Side-chain substitutions in a minibinder against an EexN family lipoprotein

A protein surface rich in carboxylates and hydroxyl groups is an awkward thing to bind. Such groups are already well served by water, and a partner must replace the hydrogen bonds it displaces while finding enough nonpolar surface to bury. This is the problem posed by a largely helical site on an EexN family lipoprotein from Ignavibacteriota, whose sequence here may represent a single domain. All structures and binding changes described below are computational predictions, and none has been observed in an experiment.

Target sequence: MMRTLFTGLIATILFAGCSDEWSMDETSDFYVKCTDVIGSSYDNSSEACACVRDKYMAEGKTFEEAFETAFASLDNLKKEVEACGATPRK

Starting binder, a helical miniprotein of 94 residues: SEVKEIIEELLKYIKTVVKAIKEEQKSGKENKEVKKKIKKAMQNIFEVAEFLMKVDKKYDKIVQLLYKIVSALSKKNPDKALKLIEEIEELLNN

Modelled complex:
Amino acid sequence: MMRTLFTGLIATILFAGCSDEWSMDETSDFYVKCTDVIGSSYDNSSEACACVRDKYMAEGKTFEEAFETAFASLDNLKKEVEACGATPRK
Amino acid sequence: SEVKEIIEELLKYIKTVVKAIKEEQKSGKENKEVKKKIKKAMQNIFEVAEFLMKVDKKYDKIVQLLYKIVSALSKKNPDKALKLIEEIEELLNN
């Protein structure tokens, strides 16, 4: 829908006059990978993974850039989802 | 409840799409109508998942499973989609 468009003002990216919306397939693949990697270790992973996606879209990343960044290391993904409110499962 | 009924109706709809995928795979021929059904189902699942995420955090596990169903459908993996549907049904009936 239009949820990501109104948050896409990025002053530091000159060539991103309109934010590049991710396709539904790309959005789904990000969520599935994110939840597969951290879902067993964290509560609230769905909302946290959506938050990480929104952050990367606001930064002007394409899906490919965001996917590579988020999943470059497990430690980085854990840091990102925790900053987005994910709670380690006990 | 009204939310539970929405989820149950969505799962019923997804099952019809899973059946269409299985029929396509049995025939061995690509069917463009199945591709259209998959895209529409993925959109509907995505919209319901976004709604559930905003309604109450108790649905977060169901939202996670719904996104996994979107991925399974996009990859034409009907058996995985059915397993995920069963997991949601178990959560609804606990």

Each variant is made from the best design so far, called the incumbent, and is compared with it. Substitutions always refer to the binder. The first incumbent is the starting design, which cannot be placed on the target with confidence, so its residues have no assignable contacts.

The first variant, E50D+M53L, shortens an acidic side chain and exchanges methionine for branched leucine, both in the binder's second helix. The predicted effect is negative. The binding mode remains uncertain, so there are no contacts to explain the loss or to apportion it between the substitutions.

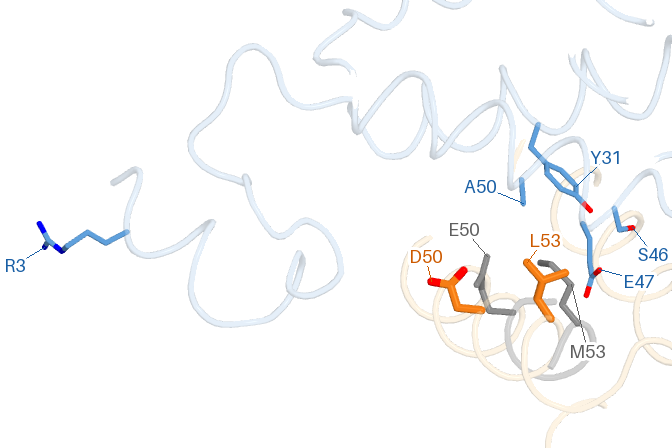
M53L and E50D with target Y31, S46, E47 and A50, with old side chains in gray, new ones in orange and target residues in blue. These views use one predicted model apiece and draw its polar contacts as dashes; some don't hold up in repeat predictions, and the text doesn't count them.

F46Y adds a hydroxyl group to an aromatic ring in the second helix, again at a position with no known partner. It is predicted to be neutral. The binder still has no well-defined place on the target, and the starting design is retained.

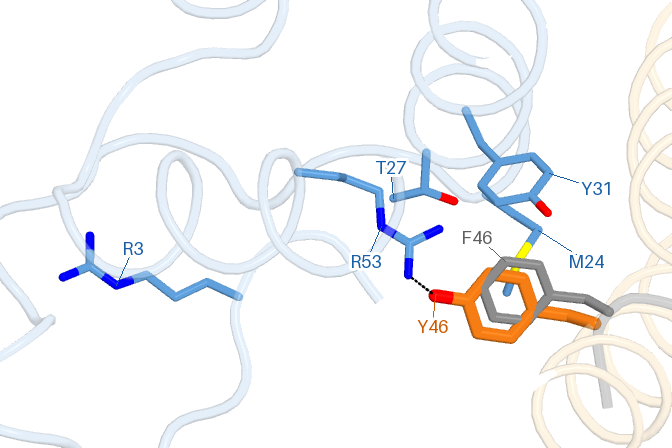
F46Y with target M24, T27, Y31 and R53.

Q43M+D60Q replaces an amide in the second helix with a nonpolar side chain and removes a negative charge from the third helix. Predicted binding is reduced. With neither complex resolved reliably, the cause cannot be identified.

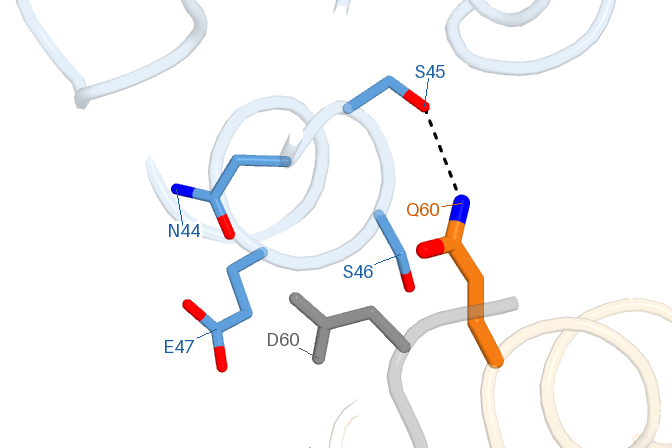
D60Q with target N44, S45, S46 and E47.

K57N trades a long, positively charged side chain at the start of the third helix for a short amide. Predicted binding is essentially unchanged. The orientation of the binder is as doubtful as before, and the substitution is not kept.

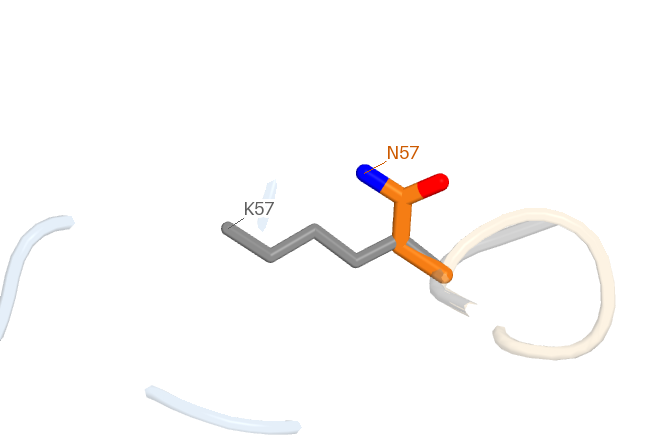
Close-up of K57N, with no target residue near enough to be drawn.

E50D+Y67H pairs the shorter acid at position 50 with a smaller aromatic ring in the third helix, where the tyrosine has no assignable partner. The modelled interaction gets much stronger, and this variant becomes the incumbent. A defined complex now appears, in which binder H67 forms a hydrogen bond with target S28 and rests against both that serine and Y31. Binder D50 makes no consistent contact. Histidine plausibly suits this spot because its compact ring offers a polar nitrogen to the serine and a flat face to the tyrosine. The contacts point toward H67, but neither substitution is tested alone, and an indirect contribution from D50 remains possible.

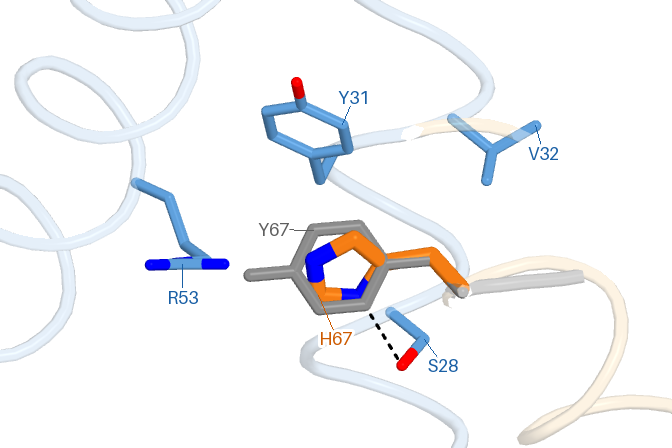
Y67H with target S28, Y31, V32 and R53.

Q64N shortens a third-helix glutamine that is hydrogen bonded to target T35 and D36. The substitution is expected to hurt. Asparagine keeps the bond to T35 but loses the one to D36. Since the amide group is the same, the likely issue is reach, with one methylene fewer leaving the side chain unable to span the neighbouring target residues.

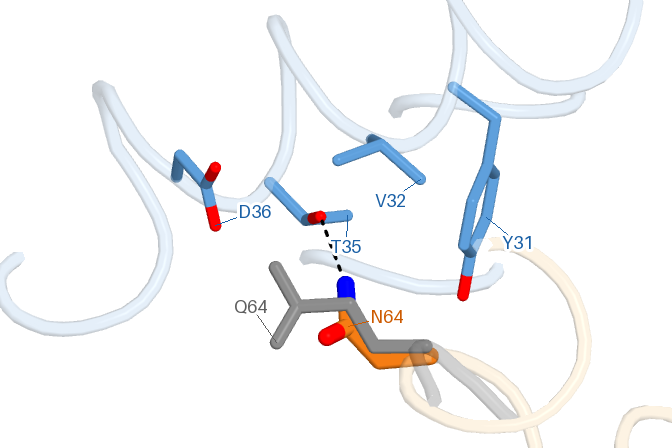
Q64N with target Y31, V32, T35 and D36.

M42Y puts an aromatic ring in place of a second-helix methionine that lies against target M24. The modelled interaction gets weaker. The tyrosine still touches M24, but binder K39 and Q43 lose their own contacts with it. A rigid, bulky ring may hold this end of the helix away from the target, where a flexible methionine can adapt.

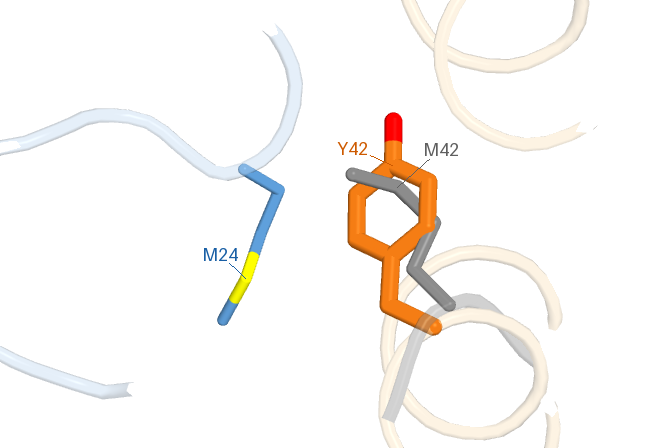
M42Y with target M24.

M42K+M53A alters the same methionine beside target M24 together with binder M53, which nestles among target S46, E47 and A50. The pair is predicted to be strongly deleterious, and the complex is no longer well defined. Lysine brings a charge to a nonpolar contact, while alanine removes most of a side chain that covered target surface. Either could account for the loss, and this variant does not separate them.

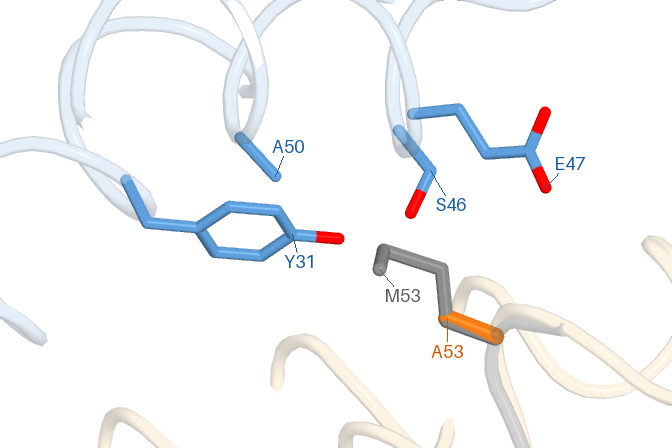
M53A with target Y31, S46, E47 and A50.

Q64A replaces the glutamine that bonds to target T35 and D36 with a residue bearing only a methyl group. Predicted binding is sharply reduced, and the binder can no longer be positioned reliably. Together with Q64N, this gives a graded series in which shortening the amide carries a cost and deleting it carries a larger one. The hydrogen bonds of Q64 therefore probably help to fix the binder's orientation.

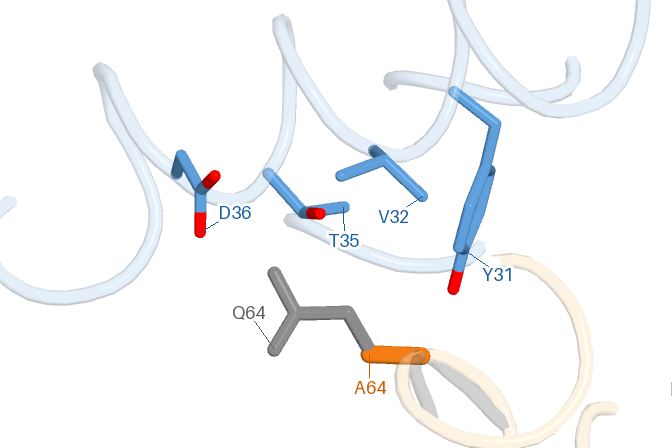
Q64A with target Y31, V32, T35 and D36.

F46Y+H67M changes a phenylalanine that leans on target M24 and T27, along with the histidine that engages target S28 and Y31. The predicted effect is large and negative, with no dependable binding mode remaining. Methionine lacks both the ring and the hydrogen-bonding nitrogens of histidine, which makes it a reasonable suspect. However, the earlier neutral result for F46Y comes from a binder with no defined interface, so it does not show that tyrosine is tolerated here.

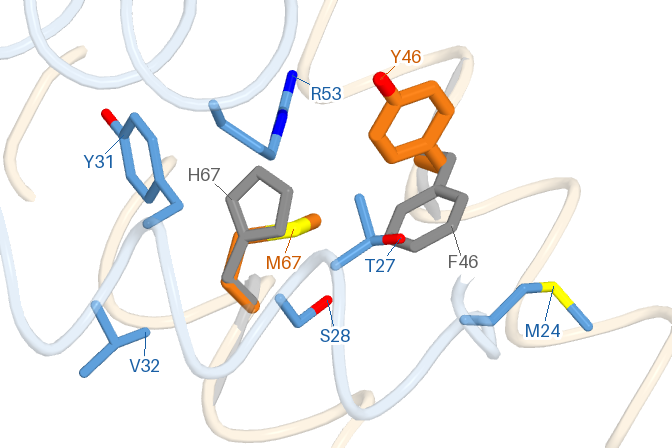
H67M and F46Y with target M24, T27, S28, Y31, V32 and R53.

F46N+K54F places a small amide where phenylalanine meets target M24 and T27, and a phenyl ring where binder K54 only grazes target E47. This combination is predicted to be deleterious. N46 makes just marginal contact with target M24, T27 and S28, and F54 finds no lasting partner. Loss of nonpolar cover over M24 is a likely cause, although the removal of a positive charge near E47 may contribute as well.

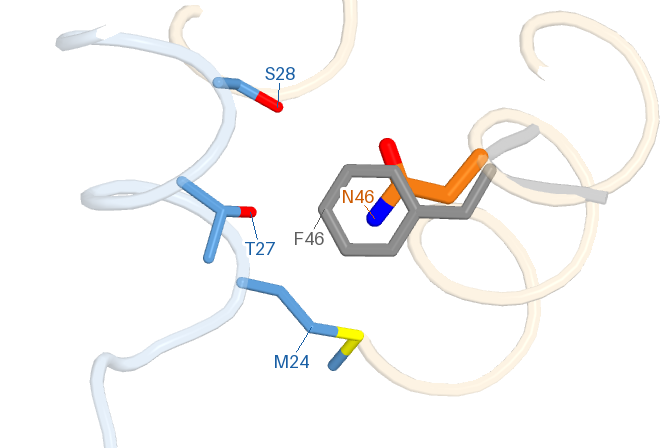
F46N with target M24, T27 and S28.

F46E+D60E introduces a carboxylate at the contact with target M24 and T27, and lengthens the third-helix aspartate that sits against target S46. The modelled interaction gets far weaker, and the position of the binder becomes uncertain. A negative charge seems poorly matched to a methionine on an already acidic surface, and the longer acid at position 60 may crowd the serine. Their separate effects are unknown.

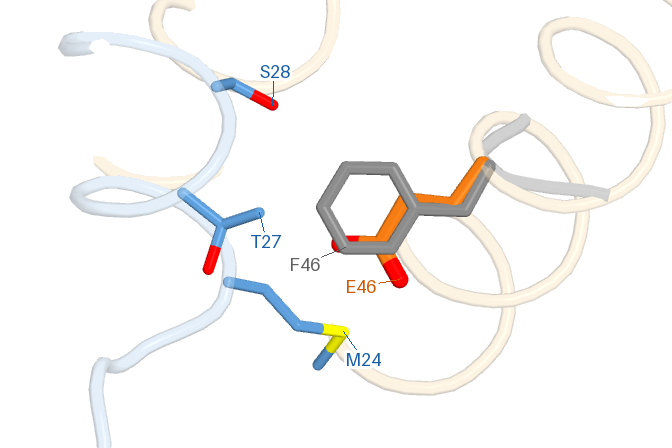
F46E with target M24, T27 and S28.

F46V exchanges the ring that touches target M24 and T27 for a small, branched hydrocarbon. Predicted binding is about the same, so the incumbent stands. Valine maintains the contact with M24 but not with T27, and binder K39 also loses touch with M24. Evidently the position does not require an aromatic ring, and nonpolar contact with the target methionine may be what matters most.

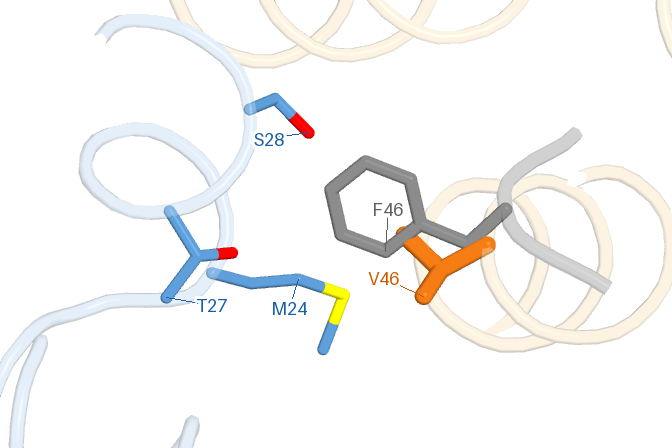
F46V with target M24, T27 and S28.

K68N shortens a third-helix lysine that lies against target V32. The predicted effect is negative. Asparagine still touches V32, so the contacts alone do not explain the result. The methylenes of lysine may cover the valine more fully, or its charge may complement the acidic target helix, which carries D36 one turn away.

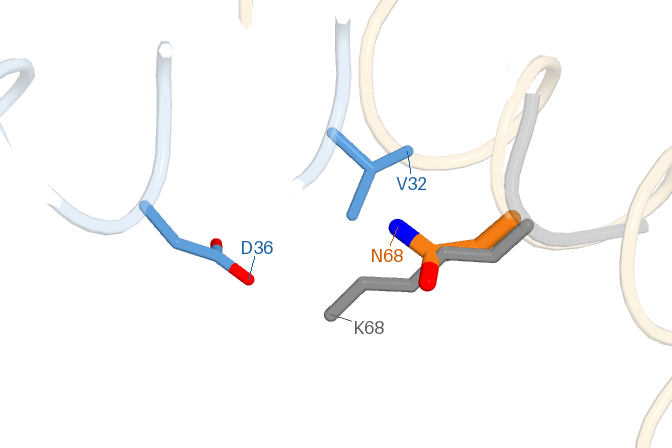
K68N with target V32 and D36.

S71T adds a methyl group to a third-helix serine that is hydrogen bonded to target D29. It is predicted to be beneficial, and the variant becomes the incumbent, retaining D50 and H67. Threonine preserves the bond to D29, while elsewhere binder Q43 loses contact with target M24. No new contact accounts for the gain. One possibility is that the branched side chain restricts the hydroxyl to a favorable orientation.

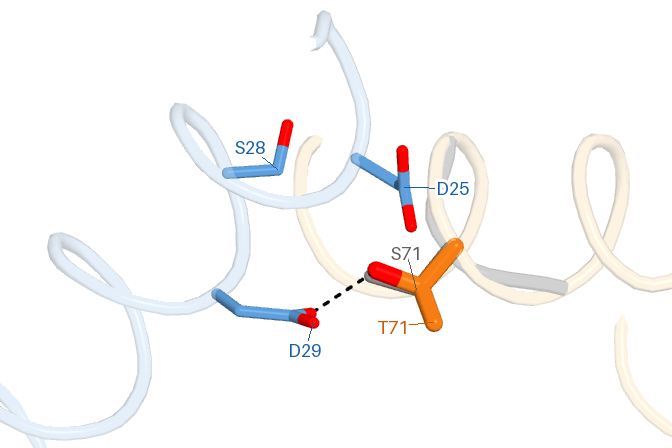
S71T with target D25, S28 and D29.

F46I, made in the design that now carries T71, replaces the phenylalanine against target M24 and T27 with a branched aliphatic side chain. Predicted binding is improved, and the substitution is carried forward. Isoleucine touches M24 but not T27, and its neighbours adjust. Binder M42 gains a contact with target D25 and Q43 returns to M24, whereas K39 leaves it. Isoleucine may be compact enough to let the helix settle while offering more nonpolar surface than valine, although valine was tested before S71T was present.

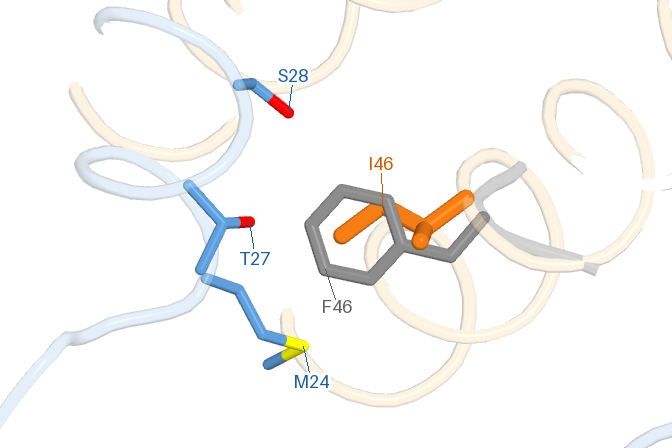
F46I with target M24, T27 and S28.

H67L substitutes a purely nonpolar side chain for the histidine that bonds to target S28 and rests against Y31. The change is expected to hurt greatly, and no reliable complex is obtained. As a single substitution, it shows that hydrophobic bulk of similar size cannot stand in for this histidine in the model. The result agrees with the variant containing H67M and suggests a need for the hydrogen bond, the flat ring or both.

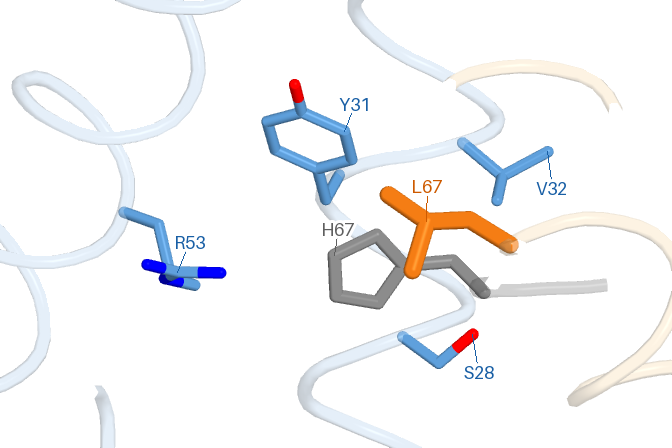
H67L with target S28, Y31, V32 and R53.

M42F+K68Y installs aromatic rings in place of the methionine touching target M24 and D25 and the lysine touching target V32. Predicted binding is greatly reduced, and the binding mode is again unresolved. Phenylalanine may pose the same steric problem inferred for M42Y, and tyrosine gives up the charge and flexibility of K68, but neither can be singled out.

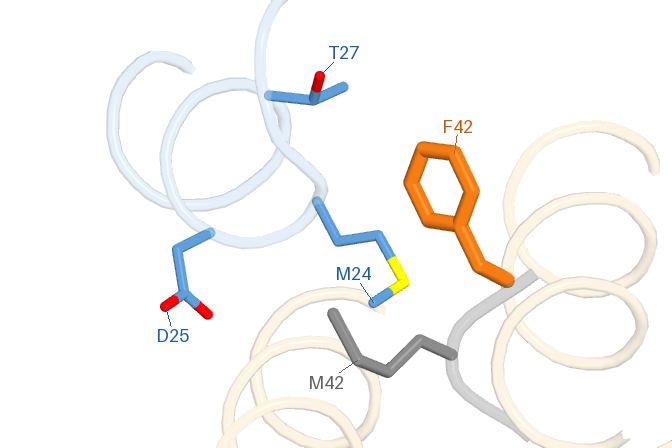
M42F with target M24, D25 and T27.

The best design overall is F46I+E50D+Y67H+S71T. Its predicted binding is far better than that of the starting design, and its interface is modelled with confidence.

Final sequence: SEVKEIIEELLKYIKTVVKAIKEEQKSGKENKEVKKKIKKAMQNIIEVADFLMKVDKKYDKIVQLLHKIVTALSKKNPDKALKLIEEIEELLNN

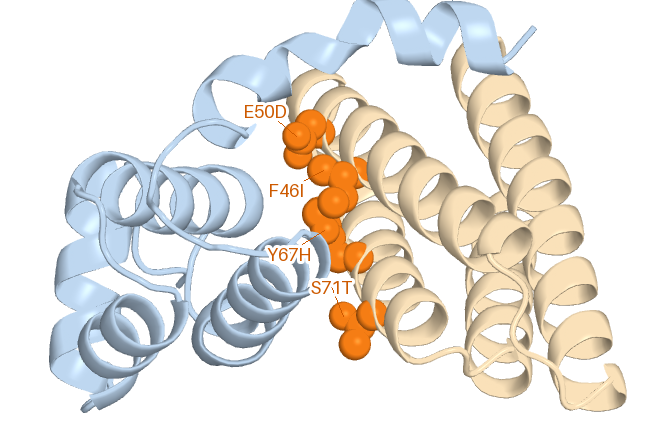
The final complex, with the target in pale blue, the binder in pale orange and the side chains that differ from the start as orange spheres.

The predictions favor a binder whose third helix presents well-placed polar groups to the target helix running from M24 to D36. Central to this are histidine at position 67 for target S28 and Y31, and a full-length glutamine at 64 for target T35 and D36. At 71, threonine is preferred to serine for the bond to target D29, and at 68 lysine is preferred to asparagine beside target V32. Binder V63, V70 and S74 fill out this face against target Y31, S28 and D25, respectively, although none of them is varied.

Around target M24, the predictions favor moderately sized nonpolar side chains from the second helix, namely flexible methionine at 42 and isoleucine at 46, with Q43 alongside. At the other edge of the site, binder M53 covers target S46, E47 and A50, K57 touches target N44, and D60 forms a hydrogen bond with target S46. Their individual importance in this complex is not established. The changes most clearly disfavored are shortening or removing the amide at 64, leucine at 67, asparagine at 68 and tyrosine at 42. Charged residues at 42 and charged or small polar residues at 46 also look best avoided, though that evidence comes only from paired substitutions.